# Mutations in a minibinder against thioredoxin

The target was thioredoxin from Methanomicrobiales.

Target sequence: MAVKVISFYQEGCMGCEEQTPILREAEKDLGIKIEEIDAVKNPEYIKKYNLRVTPTTIVFDGDEVRERMEGLVHREDLEAAIRRHLTEPLPR

Starting binder sequence: PSEKEFEEAIEDVDWDKMENFMPLLPSIFGDEELEKAYEKAMKESKSPKEGFKAFFKELKKFKKKDPKKFKKILKYIIKVLKNFSKKKNQ

All structures and effects on binding described here were computed, not measured.

## Step 1: F84->Y

The binder mutation F84->Y was predicted to be tolerated, with no gain, and was not kept. In helix 5, F84 had rested against target P43, which the tyrosine only grazed, so the added hydroxyl appeared to offer nothing.

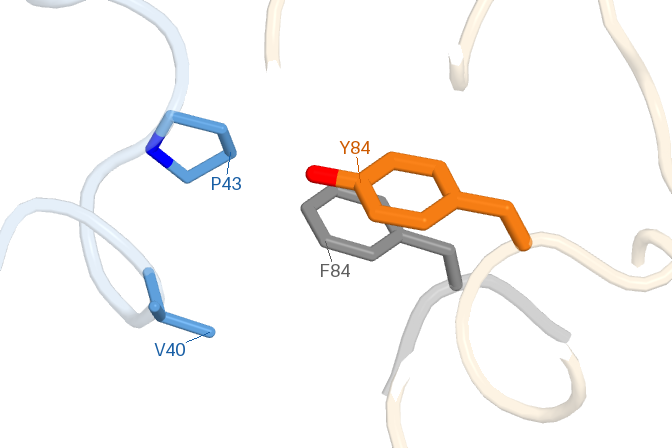
F84->Y near target V40 and P43, with the old side chain in gray, the new one in orange and target residues in blue. Dashes in these pictures mark polar contacts in a single prediction; the discussion ignores those that don't recur across predictions.

## Step 2: P23->K + N83->I

P23->K + N83->I left predicted binding about the same, and the starting design was retained. Lysine in helix 2 lay against target R52, as proline had. In helix 5, isoleucine gave up the hydrogen bond from N83 to the backbone of target V40, suggesting that this bond was dispensable.

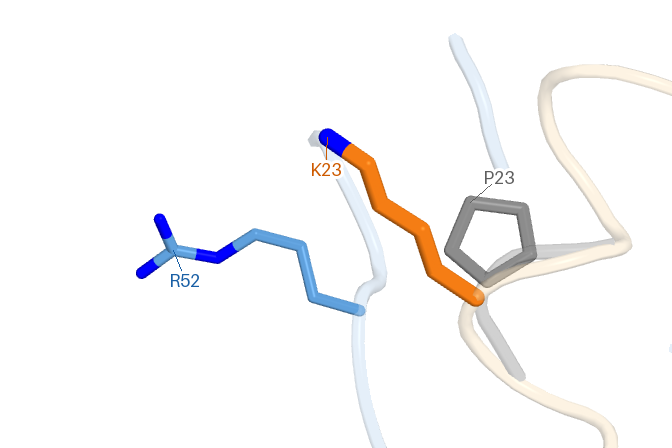
P23->K beside target R52.

## Step 3: L24->I + I28->H

L24->I + I28->H, both in helix 2, was predicted to impair binding and was dropped. The binder sat differently: residue 24 still met target I46 and L51 through T54, but its backbone hydrogen bond moved from target Q10 to R52. Histidine lost the contacts of I28 with target Q10, G12 and C13. Either mutation could have been responsible.

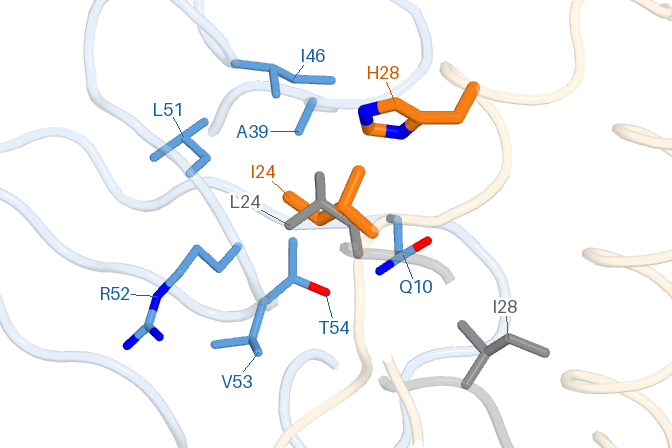
L24->I + I28->H with target Q10, I46 and L51 through T54.

## Step 4: P23->E + L24->Q

The variant P23->E + L24->Q was predicted to bind far worse and was discarded. It could not be placed reliably on the target, so its contacts were unknown. A polar glutamine may have been ill suited to the site of L24, among nonpolar target I46, L51 and V53, although the glutamate could also have contributed.

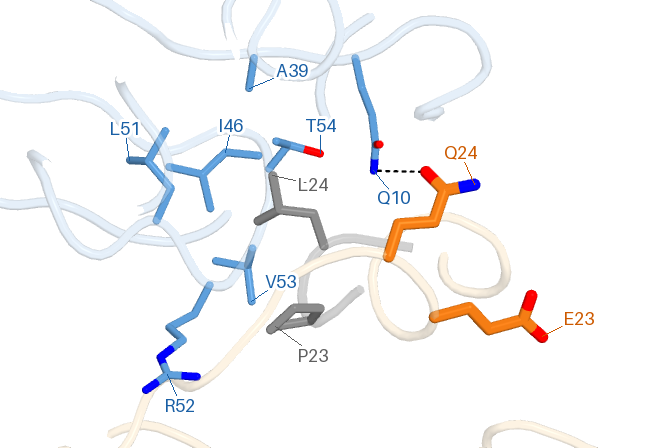
P23->E + L24->Q with target Q10, I46 and L51 through T54.

## Step 5: K72->R

K72->R was predicted to improve binding and gave the best design so far. The lysine in helix 5 had made no lasting contact, whereas arginine just reached target G12. Its longer reach and broad guanidinium group may have suited this loop, though so light a contact hardly explained the gain.

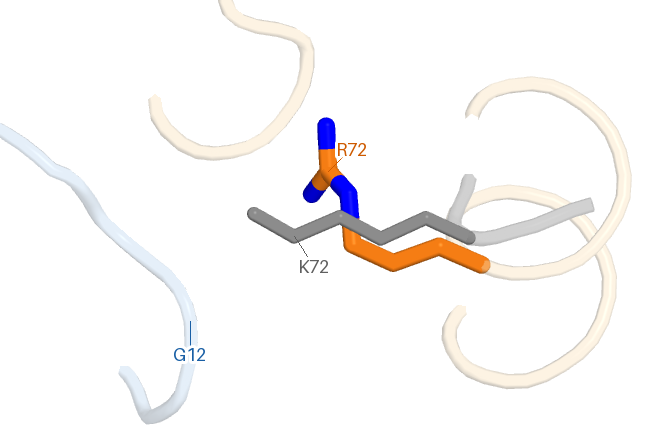
K72->R near target G12.

## Step 6: F21->V + Y76->N

F21->V + Y76->N outperformed the best design so far in silico, and both mutations were carried forward. In helix 2, valine kept the contacts of F21 with target V40 and I46 but not Q10. In helix 5, asparagine lost the hydrogen bond from Y76 to target Q10 and only brushed E11 and G12.

Elsewhere, binder R72 gained a hydrogen bond to the backbone of target G12 and contact with M14, binder V80 met target V40, and binder I28 left target C13. Removing aromatic bulk may have let the helices settle more favorably, but neither mutation could be credited alone.

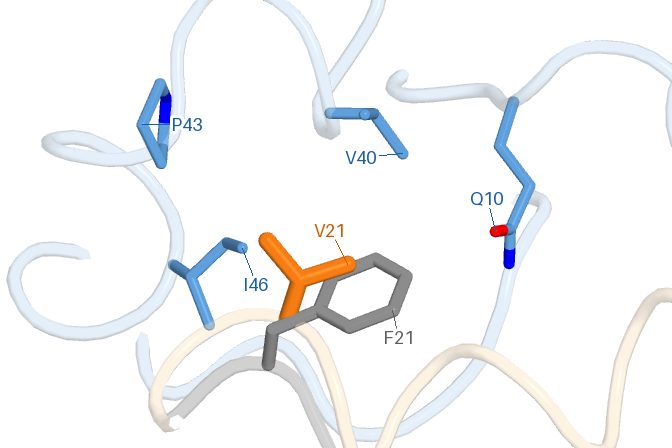
F21->V among target Q10, V40, P43 and I46.

## Step 7: S27->L + I28->N

S27->L + I28->N was predicted to be severely damaging and was rejected. No dependable binding arrangement emerged. In helix 2, S27 had hydrogen-bonded to the backbone of target T54, and I28 had lain against target Q10 and G12. Exchanging the polar and nonpolar character of these positions plausibly disturbed both interactions.

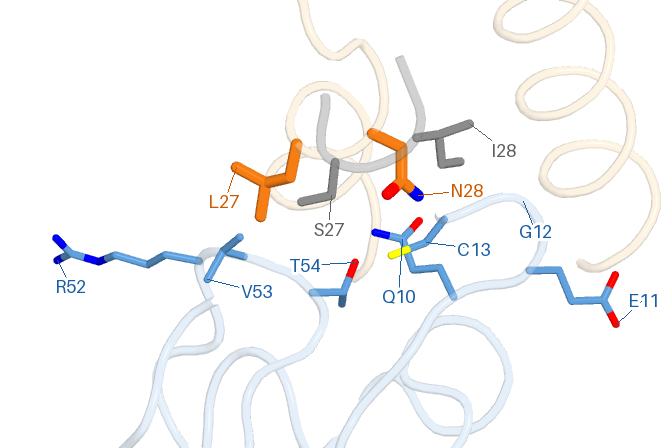
S27->L + I28->N with target Q10 through C13 and R52 through T54.

## Step 8: K17->A + I28->L + N83->H

K17->A + I28->L + N83->H was predicted to be advantageous and became the best design so far. Leucine kept the contacts with target Q10 and G12 and recovered C13, while histidine extended from target V40 to K41. Binder L24 also gained packing against target Q10. Position 17, in helix 2, had no stable contact before or after. Fuller coverage of the target loops may have accounted for the gain, though no mutation was tested separately.

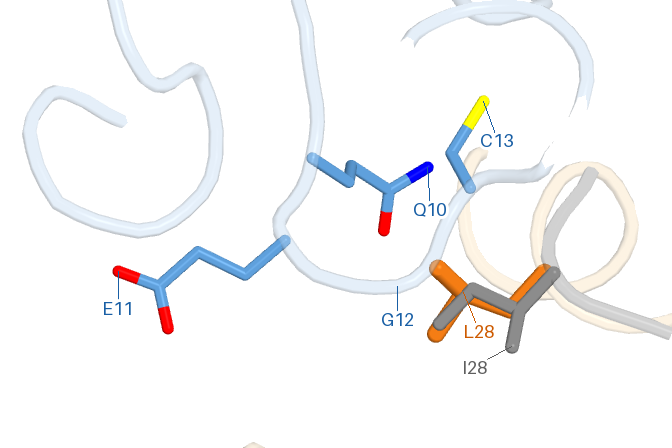
I28->L beside target Q10, E11, G12 and C13.

## Step 9: I10->Y

I10->Y was predicted to be neutral and was not adopted. Neither side chain at this helix 1 position engaged the target. Binder N20 lost its contact with target I46, at no evident cost.

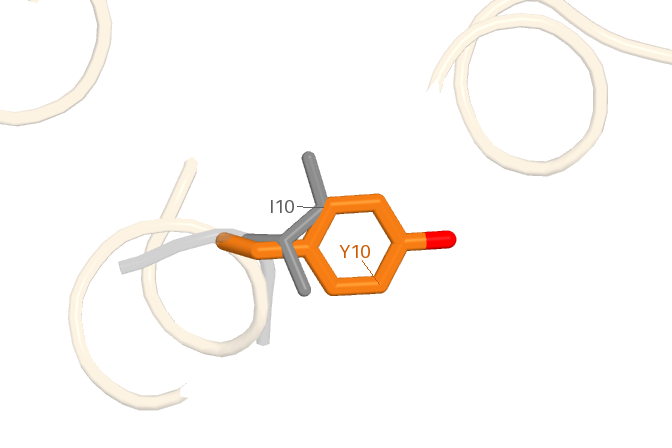
I10->Y, with no target residue close enough to be drawn.

## Step 10: L25->Y + L28->F

L25->Y + L28->F greatly underperformed in silico and was set aside. The variant had no reliable placement. In helix 2, L25 had only skimmed target Q10, while L28 had fitted against Q10, G12 and C13. Aromatic rings may have been too bulky beside this loop.

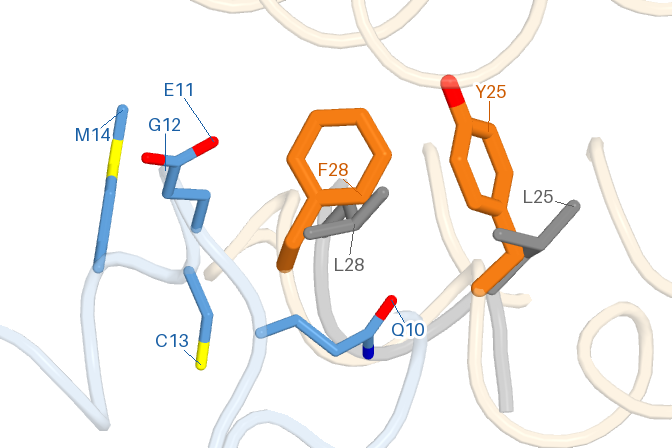
L25->Y + L28->F with target Q10 through M14.

## Step 11: L24->Y + S27->H

L24->Y + S27->H was predicted to impair binding greatly and was not kept. The binder shifted, leaving tyrosine against target I46 and K47, away from most partners of L24. Histidine hydrogen-bonded to the backbone of target L51 instead of T54. Binder L28 moved onto target I46 and V53, and binder V21 lost target V40 and I46, as though the larger side chains had displaced helix 2.

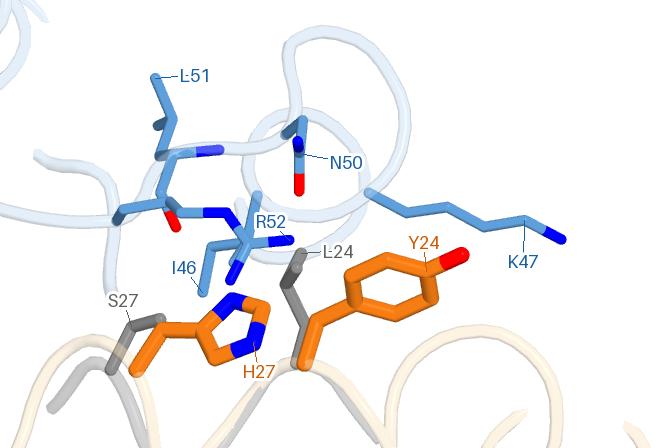
L24->Y + S27->H near target I46, K47, L51 and R52, with the old binder laid onto the new pose.

## Step 12: S27->V

With S27->V alone, the design was predicted to bind far worse, so serine stayed. The hydrogen bond to the backbone of target T54 disappeared, and the binder slid until valine met target I46, L51, R52 and V53, the usual partners of L24. Binder V21 again lost its contacts. Since valine lacks a hydroxyl, the result suggested that the serine's hydrogen bond helped hold the helix in register.

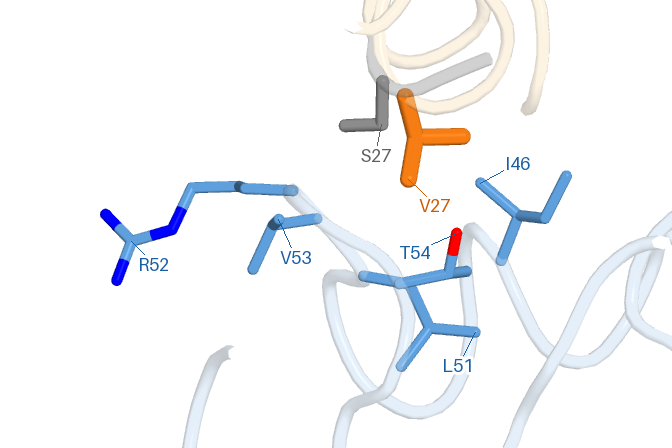
S27->V near target I46 and L51 through T54, with the old binder laid onto the new pose.

## Step 13: N20->L + S27->Y + N76->T

N20->L + S27->Y + N76->T was predicted to be highly damaging and was discarded. No trustworthy complex was obtained. Previously, N20 in helix 2 had touched target I46, and N76 had grazed target E11 and G12. Replacing the small serine beside target T54 was a plausible cause, given step 12, but was not isolated here.

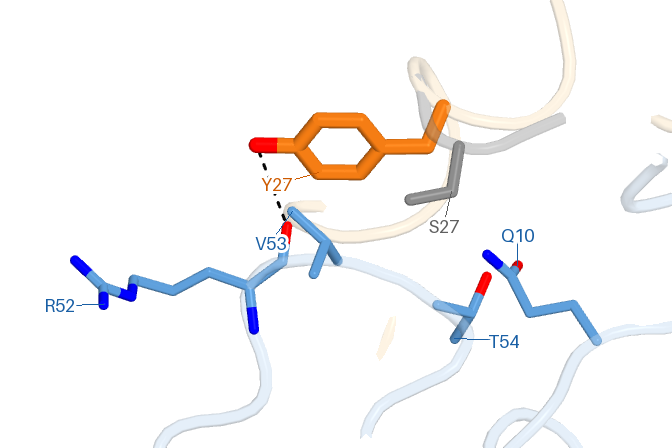
S27->Y with target Q10, R52, V53 and T54.

## Step 14: L24->W + L25->Y

L24->W + L25->Y underperformed by a wide margin in silico and was dropped. The binder's position became uncertain, leaving no contacts to interpret. Tryptophan may have overfilled the space between target Q10, I46 and V53, although L25->Y had also been part of the loss in step 10.

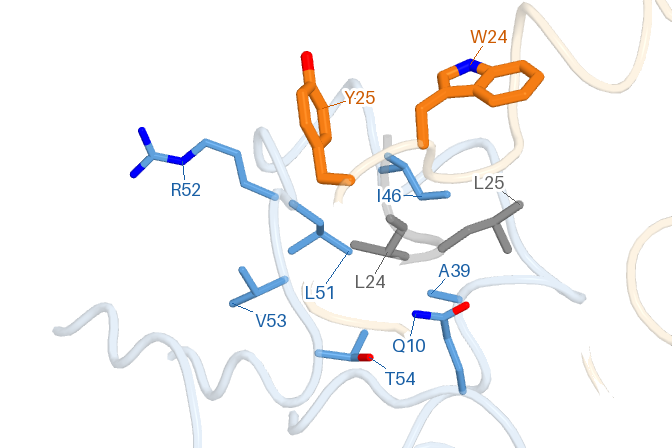
L24->W + L25->Y near target Q10, I46 and V53, with the variant laid onto the earlier design's pose.

## Step 15: P23->V + L24->F + R72->A

P23->V + L24->F + R72->A was predicted to bind much worse and was rejected. The contacts did not readily explain this: valine lay against target R52, and phenylalanine kept the partners of L24 while adding target A39 and V40. Alanine did lose the contact of R72 with target M14. That loss, or crowding by the ring, may have outweighed the added packing.

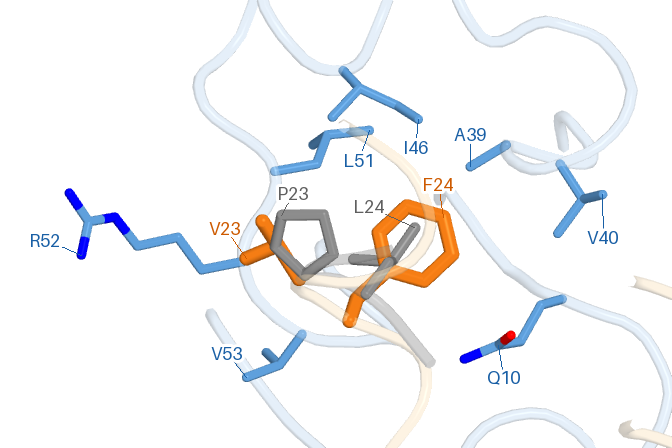
P23->V + L24->F with target Q10, A39, V40, I46 and R52.

## Step 16: V21->Y + L24->H + S27->M

V21->Y + L24->H + S27->M was predicted to impair binding severely and was not adopted. In a shifted complex, tyrosine met target P43, E44 and K47 instead of V40 and I46, histidine reached only target I46 and K47, and methionine lacked the hydrogen bond to target T54. Binder L28 also left target Q10 and C13. The added bulk probably prevented helix 2 from seating as before.

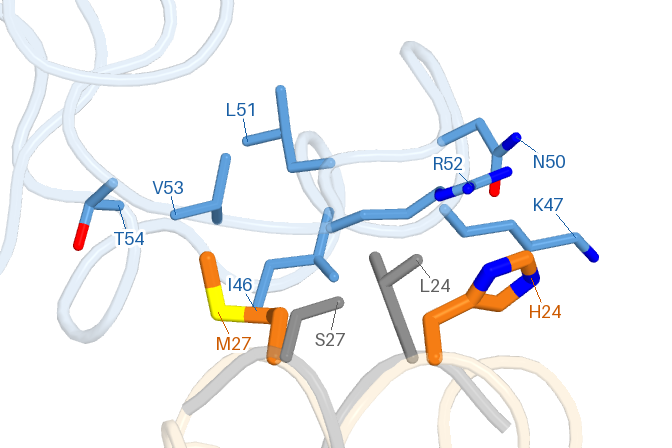
L24->H + S27->M near target I46, K47, L51 and R52, with the old binder laid onto the new pose.

## Step 17: V21->K

V21->K was predicted to be very damaging, and valine was retained. The variant could not be positioned with confidence. Valine had covered nonpolar target V40 and I46, where burying a lysine's charge would probably have been costly.

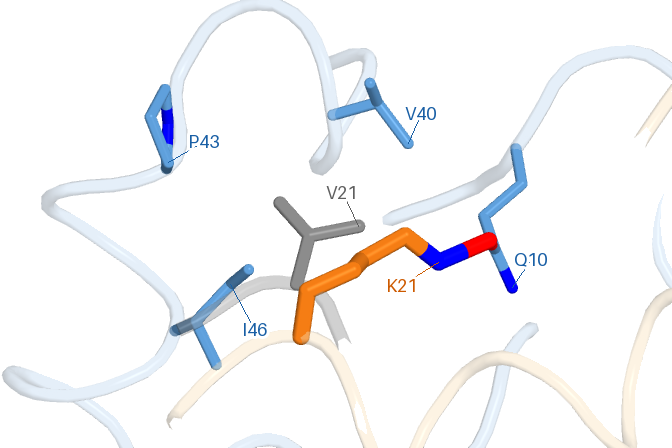
V21->K among target Q10, V40, P43 and I46.

## Step 18: L24->N

L24->N was predicted to bind far worse and was not kept. Asparagine still touched target I46 and hydrogen-bonded to N50 and the backbone of L51, but lost the leucine's other packing. As the binder shifted, its S27 lost the hydrogen bond to target T54 and its V21 left target V40. Because asparagine is no bulkier than leucine, this pointed to a need for nonpolar character.

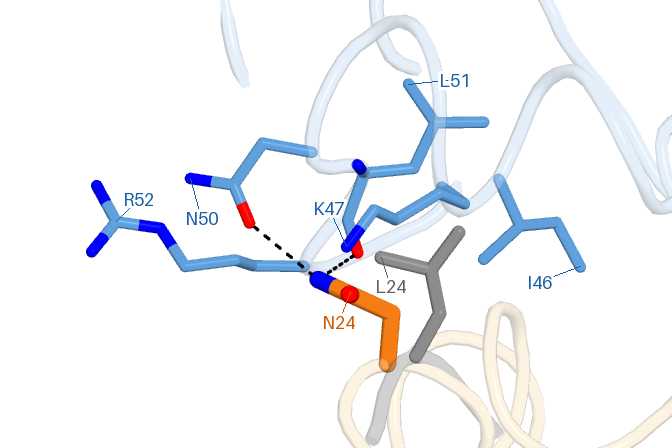
L24->N near target I46, N50 and L51, with the old binder laid onto the new pose.

## The resulting design and the target's preferences

The best design overall came from step 8 and carried K17->A + F21->V + I28->L + K72->R + Y76->N + N83->H. It was predicted to bind far better than the starting design, with a confidently modelled interface.

Final binder sequence: PSEKEFEEAIEDVDWDAMENVMPLLPSLFGDEELEKAYEKAMKESKSPKEGFKAFFKELKKFKKKDPKKFKRILKNIIKVLKHFSKKKNQ

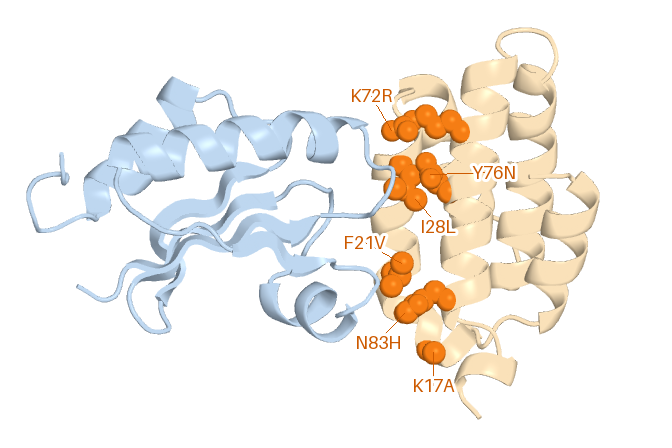
The whole final complex, with the target in pale blue, the binder in pale orange and side chains that differ from the start as orange spheres.

The predictions favored an interface centered on binder helix 2. Leucine at 24 fitted among target Q10, I46 and L51 through T54, and every variant replacing it fared worse. Position 27 favored a small hydrogen-bonding serine facing the backbone of target T54. Aliphatic residues suited the flanks: valine at 21 against target V40 and I46, and leucine at 28 against target Q10, G12 and C13.

In helix 5, the favored design placed R72 against target M14, K79 in a salt bridge with target E11, and V80, H83 and F84 around target V40. Of these, only the arginine's benefit was isolated. The predictions argued against a lysine at binder position 21, polar or aromatic residues at 24 and 28, and any loss of the serine at 27, although much of this evidence came from combined mutations.